Biochemist: The target is an HTH arsR-type domain-containing protein from the Microgenomates group, possibly just one domain of it: MSFFLKILSEENRLRLLKELSKKENCVCDLVKSTKLSQSLISHHIADLKDFGLIKGREVGPRTYYSLTRKGQKVVQILGEVEV

The starting binder is a nanobody, numbered sequentially along its chain: QVQLVESGGGLVQAGGSLRLSCAVSGRVSDEFVFGWFRQAPGKEREFVAGILPEYGITYVADSAKGRFTISRDNAKNSVYLQMDSLKPEDTALYYCAARSLESDGPLWRPEAYAYWGQGTQVTVSS

The two are predicted to dock like this:
Amino acid sequence: MSFFLKILSEENRLRLLKELSKKENCVCDLVKSTKLSQSLISHHIADLKDFGLIKGREVGPRTYYSLTRKGQKVVQILGEVEV
Amino acid sequence: QVQLVESGGGLVQAGGSLRLSCAVSGRVSDEFVFGWFRQAPGKEREFVAGILPEYGITYVADSAKGRFTISRDNAKNSVYLQMDSLKPEDTALYYCAARSLESDGPLWRPEAYAYWGQGTQVTVSS
């Protein structure tokens, strides 16, 4: 796995956290705001859930994601981060 | 409780590379955050890079962006700072530091870090 691909993956995870700090999002919202593919976003969402940084709320056929208290703390200690 | 020991410093010519290592031992939490700081003579301690290893998140200060990379190897309980394209301005004593996620303060603030190593000297000649 190349060093470049690893850094890009971590940066995308940070971008998703930043979007989720603004408001609750479904995957479709995140596709629109980040222009990342749905499959990539779904992969990162699964990881962020497993880390305990985000939580899901099911509304019909969609799941809306938001930051947990731990997720909010992670975003806070990072301060301003350029993506 | 947590001990940090830096190594890998030395004398290098401008444009060269060094890899600093920070051996981490003791009672380490999965939620620990690690940072590299540096202090040049007559200057205050300056943030260089940080890592939140449980979340795969790294951050590098603007002065080092594109030249330095922070990483972790859980198998060896080490944190690394790869330094490329070194400049004389990078000359400093480099410290490894650790903090909990729950500590107050931003990633770049030294006062947020509870554990510090003794430092390793990096000297970049022109």
């Amino acid at each position: 796995m190349s060093f470049f691909l690893k850094i890009l993956s971590e940066e995308n995870r940070l971008r998703l956290l930043k979007e989720l700090s603004k408001k609750e999002n479904c995957v479709c919202d995140l596709v629109k705001s980040t222009k990342l593919s749905q499959s990539l976003i779904s992969h990162h969402i699964a990881d962020l859930k497993d880390f305990g940084l985000i939580k899901g709320r099911e509304v019909g056929p969609r799941t809306y994601y938001s930051l947990t208290r731990k997720g909010q703390k992670v975003v806070q200690i990072l301060g301003e981060v350029e993506v | 409780q947590v001990q940090l020991v830096e190594s890998g410093g030395g004398l290098v010519q401008a444009g060269g590379s060094l890899r600093l290592s920070c051996a981490v031992s003791g009672r380490v939490s999965d939620e620990f955050v690690f940072g590299w700081f540096r202090q040049a003579p007559g200057k205050e301690r300056e943030f260089v890079a940080g890592i939140l290893p449980e979340y795969g998140i790294t951050y590098v200060a603007d002065s080092a962006k594109g030249r330095f990379t922070i990483s972790r190897d859980n198998a060896k309980n080490s944190v690394y700072l790869q330094m490329d394209s070194l400049k004389p301005e990078d000359t400093a004593l480099y410290y490894c530091a650790a903090r909990s996620l729950e500590s107050d303060g931003p990633l770049w603030r030294p006062e947020a870090y509870a554990y510090w190593g003794q430092g390793t000297q990096v000297t970049v000649s022109s």

How does it sit?

Structural biologist: Every structure and outcome here is a model's prediction, untested by experiment. CDR2 covers a largely hydrophobic surface, with binder Y55 against target F51, L53, K70 and V74. CDR3 follows the target helix bearing K73 and I77. Binder E31 and D104 form salt bridges with target K70 and K73, respectively.

Biochemist: What do G56K in CDR2 and P106K in CDR3 do?

Structural biologist: The pair is predicted to boost binding, and this design becomes the parent. Both old residues only grazed the target. K56 makes a backbone hydrogen bond with target R13 and rests on F51, while K106 hydrogen-bonds to the backbone of target Q76 and lies against I77. Longer side chains plausibly fill unused space, though neither can be credited alone.

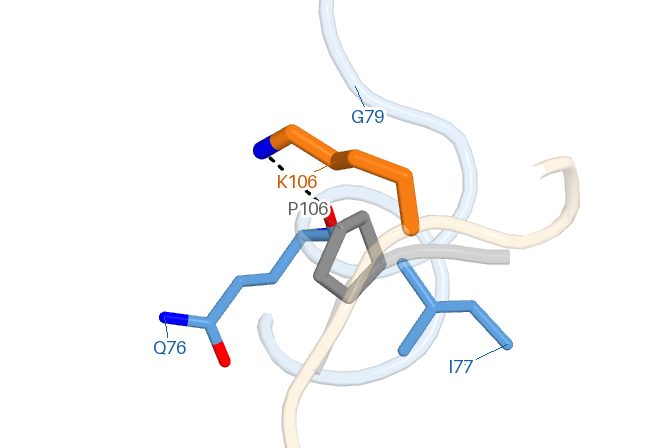
P106K beside target Q76, I77 and G79, with the old side chain gray, the new one orange and target residues blue. Dashes in these pictures mark polar contacts in a single prediction; the text follows the consensus of the predictions, so the two can differ.

Biochemist: And L101I with W108I, both in CDR3?

Structural biologist: This design outperforms in silico and takes over as parent. Position 101 shifts from target K73 and V74 to I77, and 108 from target L78 to E80. Binder I57 regains a contact with L78 that the previous design lost, and binder L107 settles against target I77 and V81. Removing the bulky tryptophan may let its neighbors fit better.

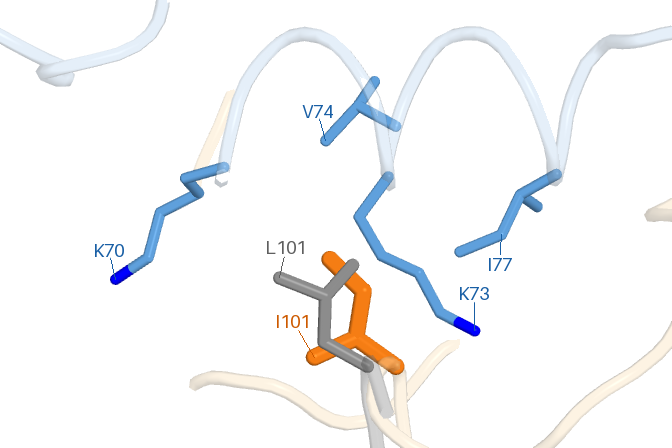
L101I with target K70, K73, V74 and I77.

Biochemist: How about E31I in CDR1 with R109Q in CDR3?

Structural biologist: The calculation disfavors them, so the parent stays. E31 paired with target K70, and R109 with target E80; neither uncharged replacement keeps a steady contact. Binder K56 also loses its hold. New packing by binder F32 on target V74 and I77 apparently cannot compensate.

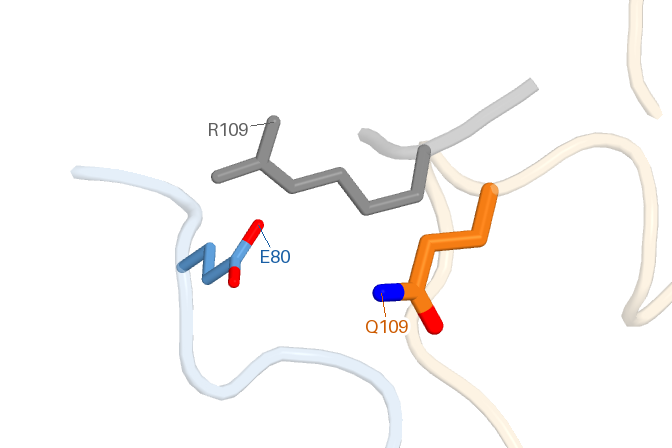
R109Q with target E80.

Biochemist: What happens with Y55M and E102L?

Structural biologist: They are predicted to diminish binding sharply and are dropped. Methionine keeps target F51 and L53 but lacks the tyrosine's contacts with K70 and V74 and its backbone hydrogen bond with R13. Position 102 only brushes target K73 either way. I suspect the missing ring, but the changes come together.

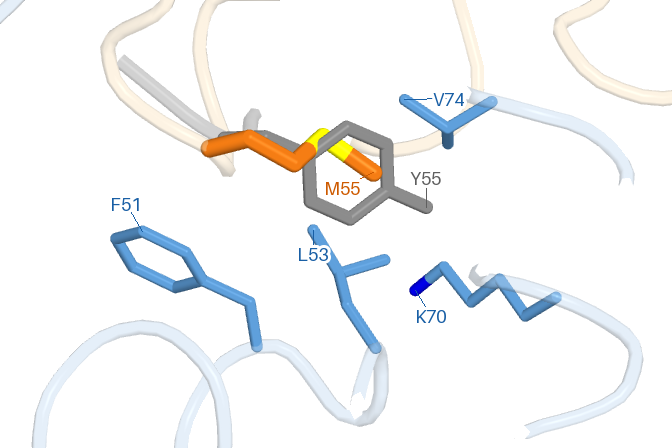
Y55M with target F51, L53, K70 and V74.

Biochemist: What about K106L alone?

Structural biologist: It underperforms in silico, so lysine stays. In this parent K106 lies against target G79 and E80. Leucine touches I77 and E80 instead, while binder L107 slips from target I77 and V81 onto L78. Losing a positive charge near acidic E80 may contribute.

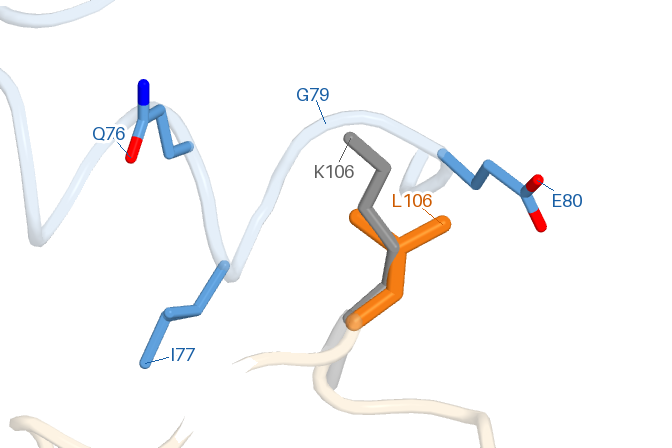
K106L with target Q76, I77, G79 and E80.

Biochemist: And the charge reversal E54K in CDR2?

Structural biologist: It is favored by the calculation, giving a new parent. The glutamate hardly touched target F51, and the lysine sits near target K70, where like charges should repel. The contacts don't explain this gain.

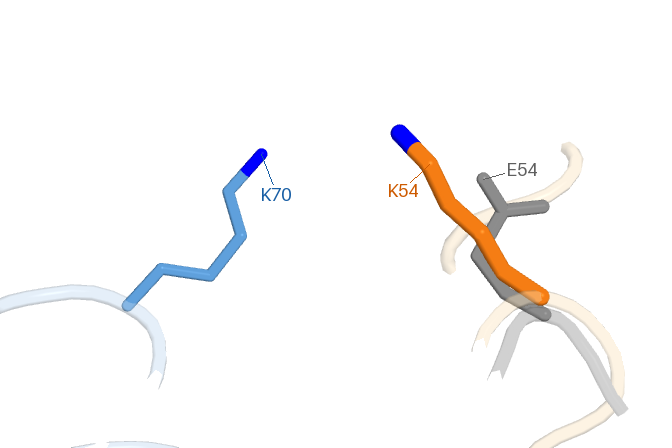
E54K with target K70.

Biochemist: How does Y55V fare?

Structural biologist: Valine is predicted to diminish binding and is not kept. It touches target F51 and L53 but loses K70, V74 and the R13 hydrogen bond, and binder Y59 leaves target L14. A short, branched side chain seems unable to span this patch.

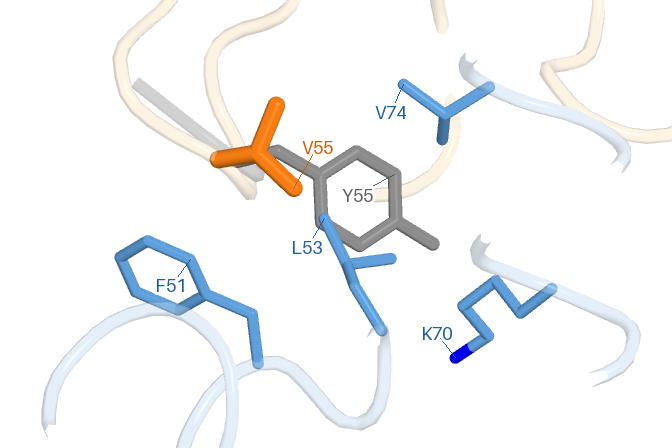
Y55V with target F51, L53, K70 and V74.

Biochemist: What of L52M in CDR2 with R99M in CDR3?

Structural biologist: They perform about like the parent in silico, so it stands. M52 extends the leucine's contact with target V74 to I77 and L78, while M99 largely gives up the arginine's contact with I77. The effects may cancel, or both may be small.

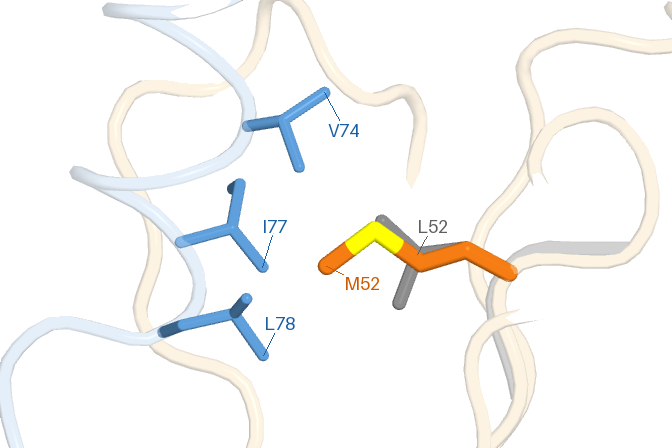
L52M with target V74, I77 and L78.

Biochemist: And Y55F?

Structural biologist: Predicted binding is essentially unchanged, and tyrosine is retained. Phenylalanine covers the same target F51, L53, K70 and V74, although the R13 hydrogen bond and binder Y59's contact with target L14 disappear. Set beside valine, this suggests that the ring's reach matters more than the hydroxyl or that bond.

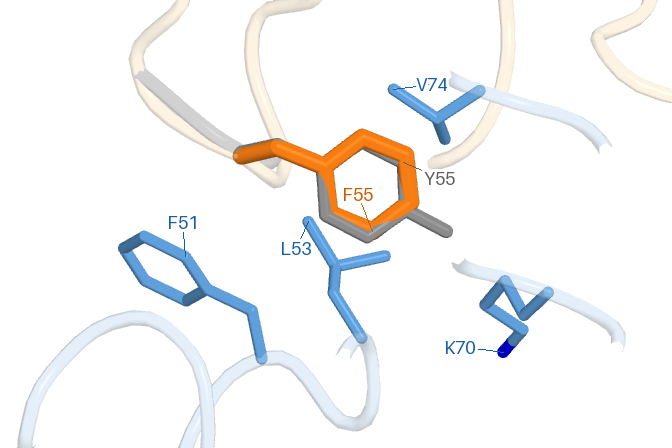
Y55F with target F51, L53, K70 and V74.

Biochemist: What comes of Y59F with L107E?

Structural biologist: The calculation strongly disfavors the pair, which is discarded. In the parent, Y59 touches target L14 and V81, and L107 lies against target I77, their backbones hydrogen-bonded. The variant has no reliable placement, so I can't describe new contacts. A carboxylate beside hydrophobic I77 could be costly, but the lost hydroxyl might matter too.

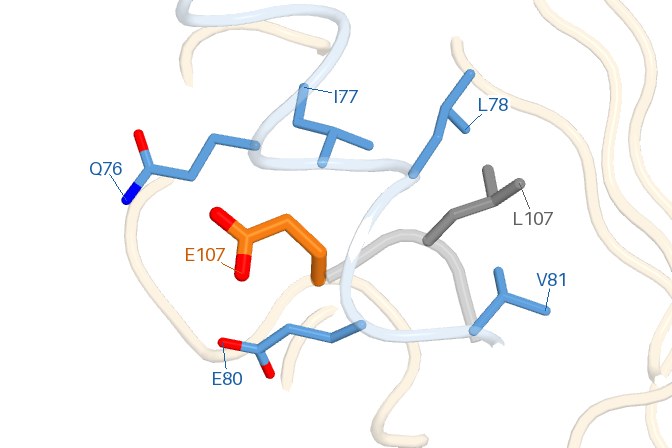
L107E with target Q76, I77, L78, E80 and V81.

Biochemist: How about I101Y with E102D?

Structural biologist: The calculation has no clear preference, so the parent remains. Y101 only skims target I77, where isoleucine packed, and position 102 stays marginal to target K73. Binder E31 loses its salt bridge with target K70, which suggests that bridge is dispensable here.

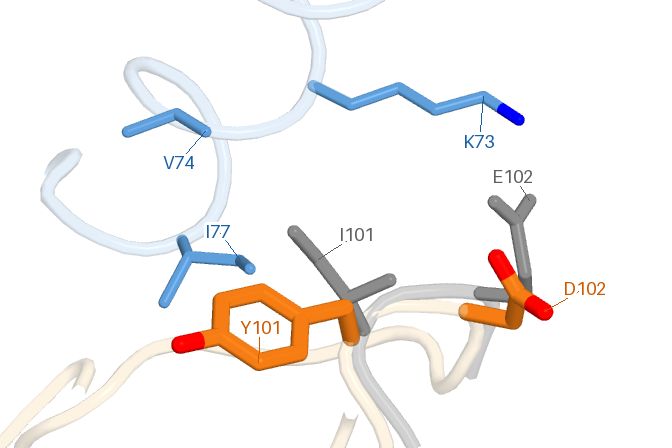
I101Y and E102D with target K73, V74 and I77.

Biochemist: And I57T in CDR2?

Structural biologist: It underperforms badly in silico and is set aside. The isoleucine nestles against target L14 and L78; with threonine, the model finds no dependable binding arrangement. A smaller, polar side chain probably suits those two leucines poorly.

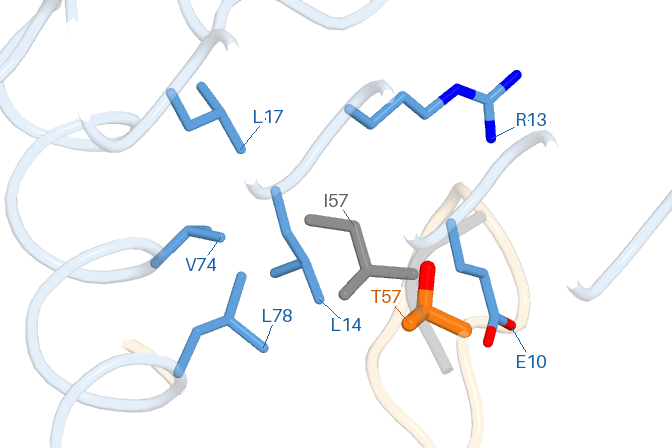
I57T with target E10, R13, L14, L17, V74 and L78.

Biochemist: What about its neighbor, with T58I?

Structural biologist: Predicted binding holds about level, and the change isn't adopted. Threonine hydrogen-bonds to target E10, whereas isoleucine just grazes E10 and L14. Binder Y59 and framework T69 also lose target L14 and F3, respectively. These contacts seem to count for little.

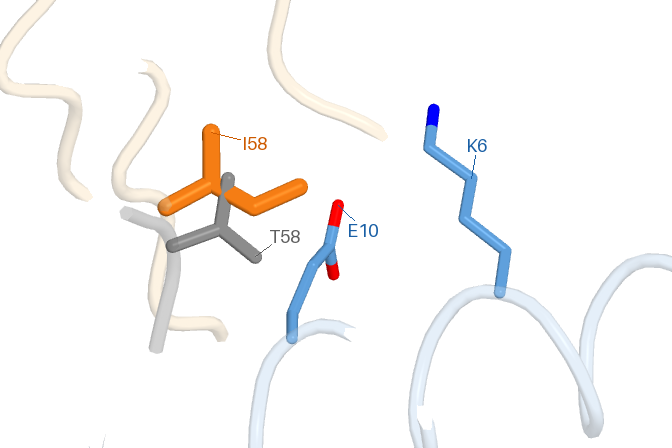
T58I with target K6 and E10.

Biochemist: What do K56G and K106P do to this parent?

Structural biologist: Restoring those starting residues is predicted to diminish binding greatly, so both lysines stay. G56 loses target F51 and the hydrogen bond with R13, and P106 keeps target E80 but not G79. Binder E102 gains a backbone hydrogen bond with target K73, evidently not enough. This supports the lysines as a pair without separating their roles.

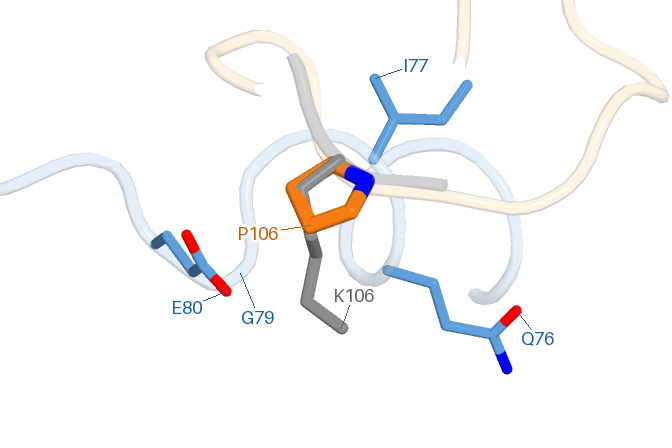
K106P with target Q76, I77, G79 and E80.

Biochemist: And Y55W with L107Q?

Structural biologist: They are heavily disfavored by the calculation and go no further. Tryptophan preserves the tyrosine's contacts. Glutamine keeps the backbone bond to target I77 but packs against L78, which binder I57 loses and binder L52 and Y59 now touch. Either polarity at 107 or extra bulk at 55 could drive this rearrangement.

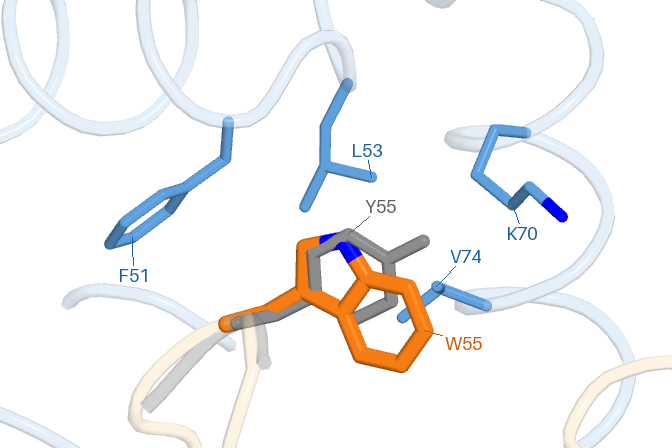
Y55W with target F51, L53, K70 and V74.

Biochemist: What about K106R with L107R?

Structural biologist: This design underperforms by a wide margin in silico, leaving the parent in place. The arginines make only glancing contact around target Q76 and I77, losing the old packing and the backbone bond at 107. Binder Y59 leaves target L14 and V81, and framework K65 loses its salt bridge with target E11. Positive charge alone apparently can't replace a close fit.

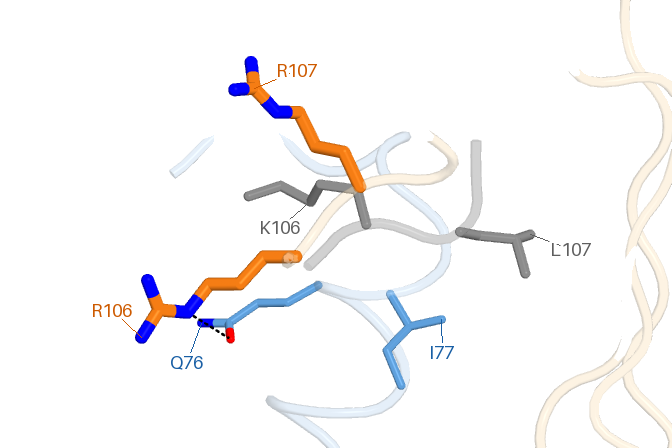
L107R and K106R with target Q76 and I77, the old binder laid onto the new pose.

Biochemist: And S103W with K106H?

Structural biologist: A steep loss of binding is predicted, and neither is kept. S103 had a backbone hydrogen bond with target K73, and K106 lay against target G79 and E80. The variant cannot be positioned with confidence. Tryptophan may crowd the helix, though losing the lysine could also contribute.

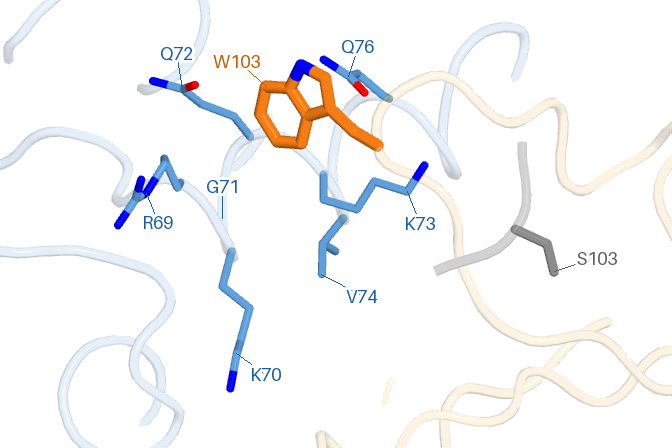
S103W with target R69, K70, G71, Q72, K73, V74 and Q76, the variant laid onto the earlier design's pose.

Biochemist: Which design comes out best overall?

Structural biologist: The one carrying E54K, G56K, L101I, P106K and W108I. It far outperforms the start in silico, with moderate confidence in its modelled interface: QVQLVESGGGLVQAGGSLRLSCAVSGRVSDEFVFGWFRQAPGKEREFVAGILPKYKITYVADSAKGRFTISRDNAKNSVYLQMDSLKPEDTALYYCAARSIESDGKLIRPEAYAYWGQGTQVTVSS

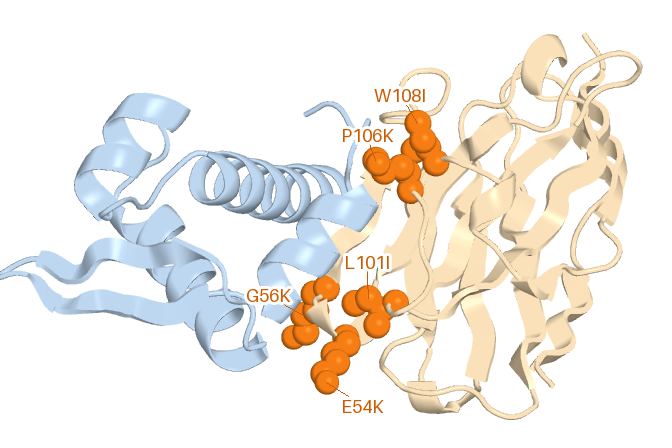
The whole final complex, target pale blue and binder pale orange, with side chains that differ from the start as orange spheres.

Biochemist: So what does this target want from a binder?

Structural biologist: The predictions favor tyrosine or phenylalanine at binder 55, spanning target F51, L53, K70 and V74, and hydrophobic isoleucine at 57 against target L14 and L78. They favor lysine at 54, for unclear reasons, and at 106 near target E80. Lysine at 56 and isoleucines at 101 and 108 are favored too, with support only from paired changes. Leucine at 107 against target I77 and the R109 salt bridge to target E80 look worth keeping, with the same caveat.

Binder positions 52, 58, 99 and 101 appear to tolerate some variation. The predictions argue against a short side chain at 55, a small polar one at 57 and leucine at 106, and, more tentatively, against bulk at 103 or a polar or charged residue at 107.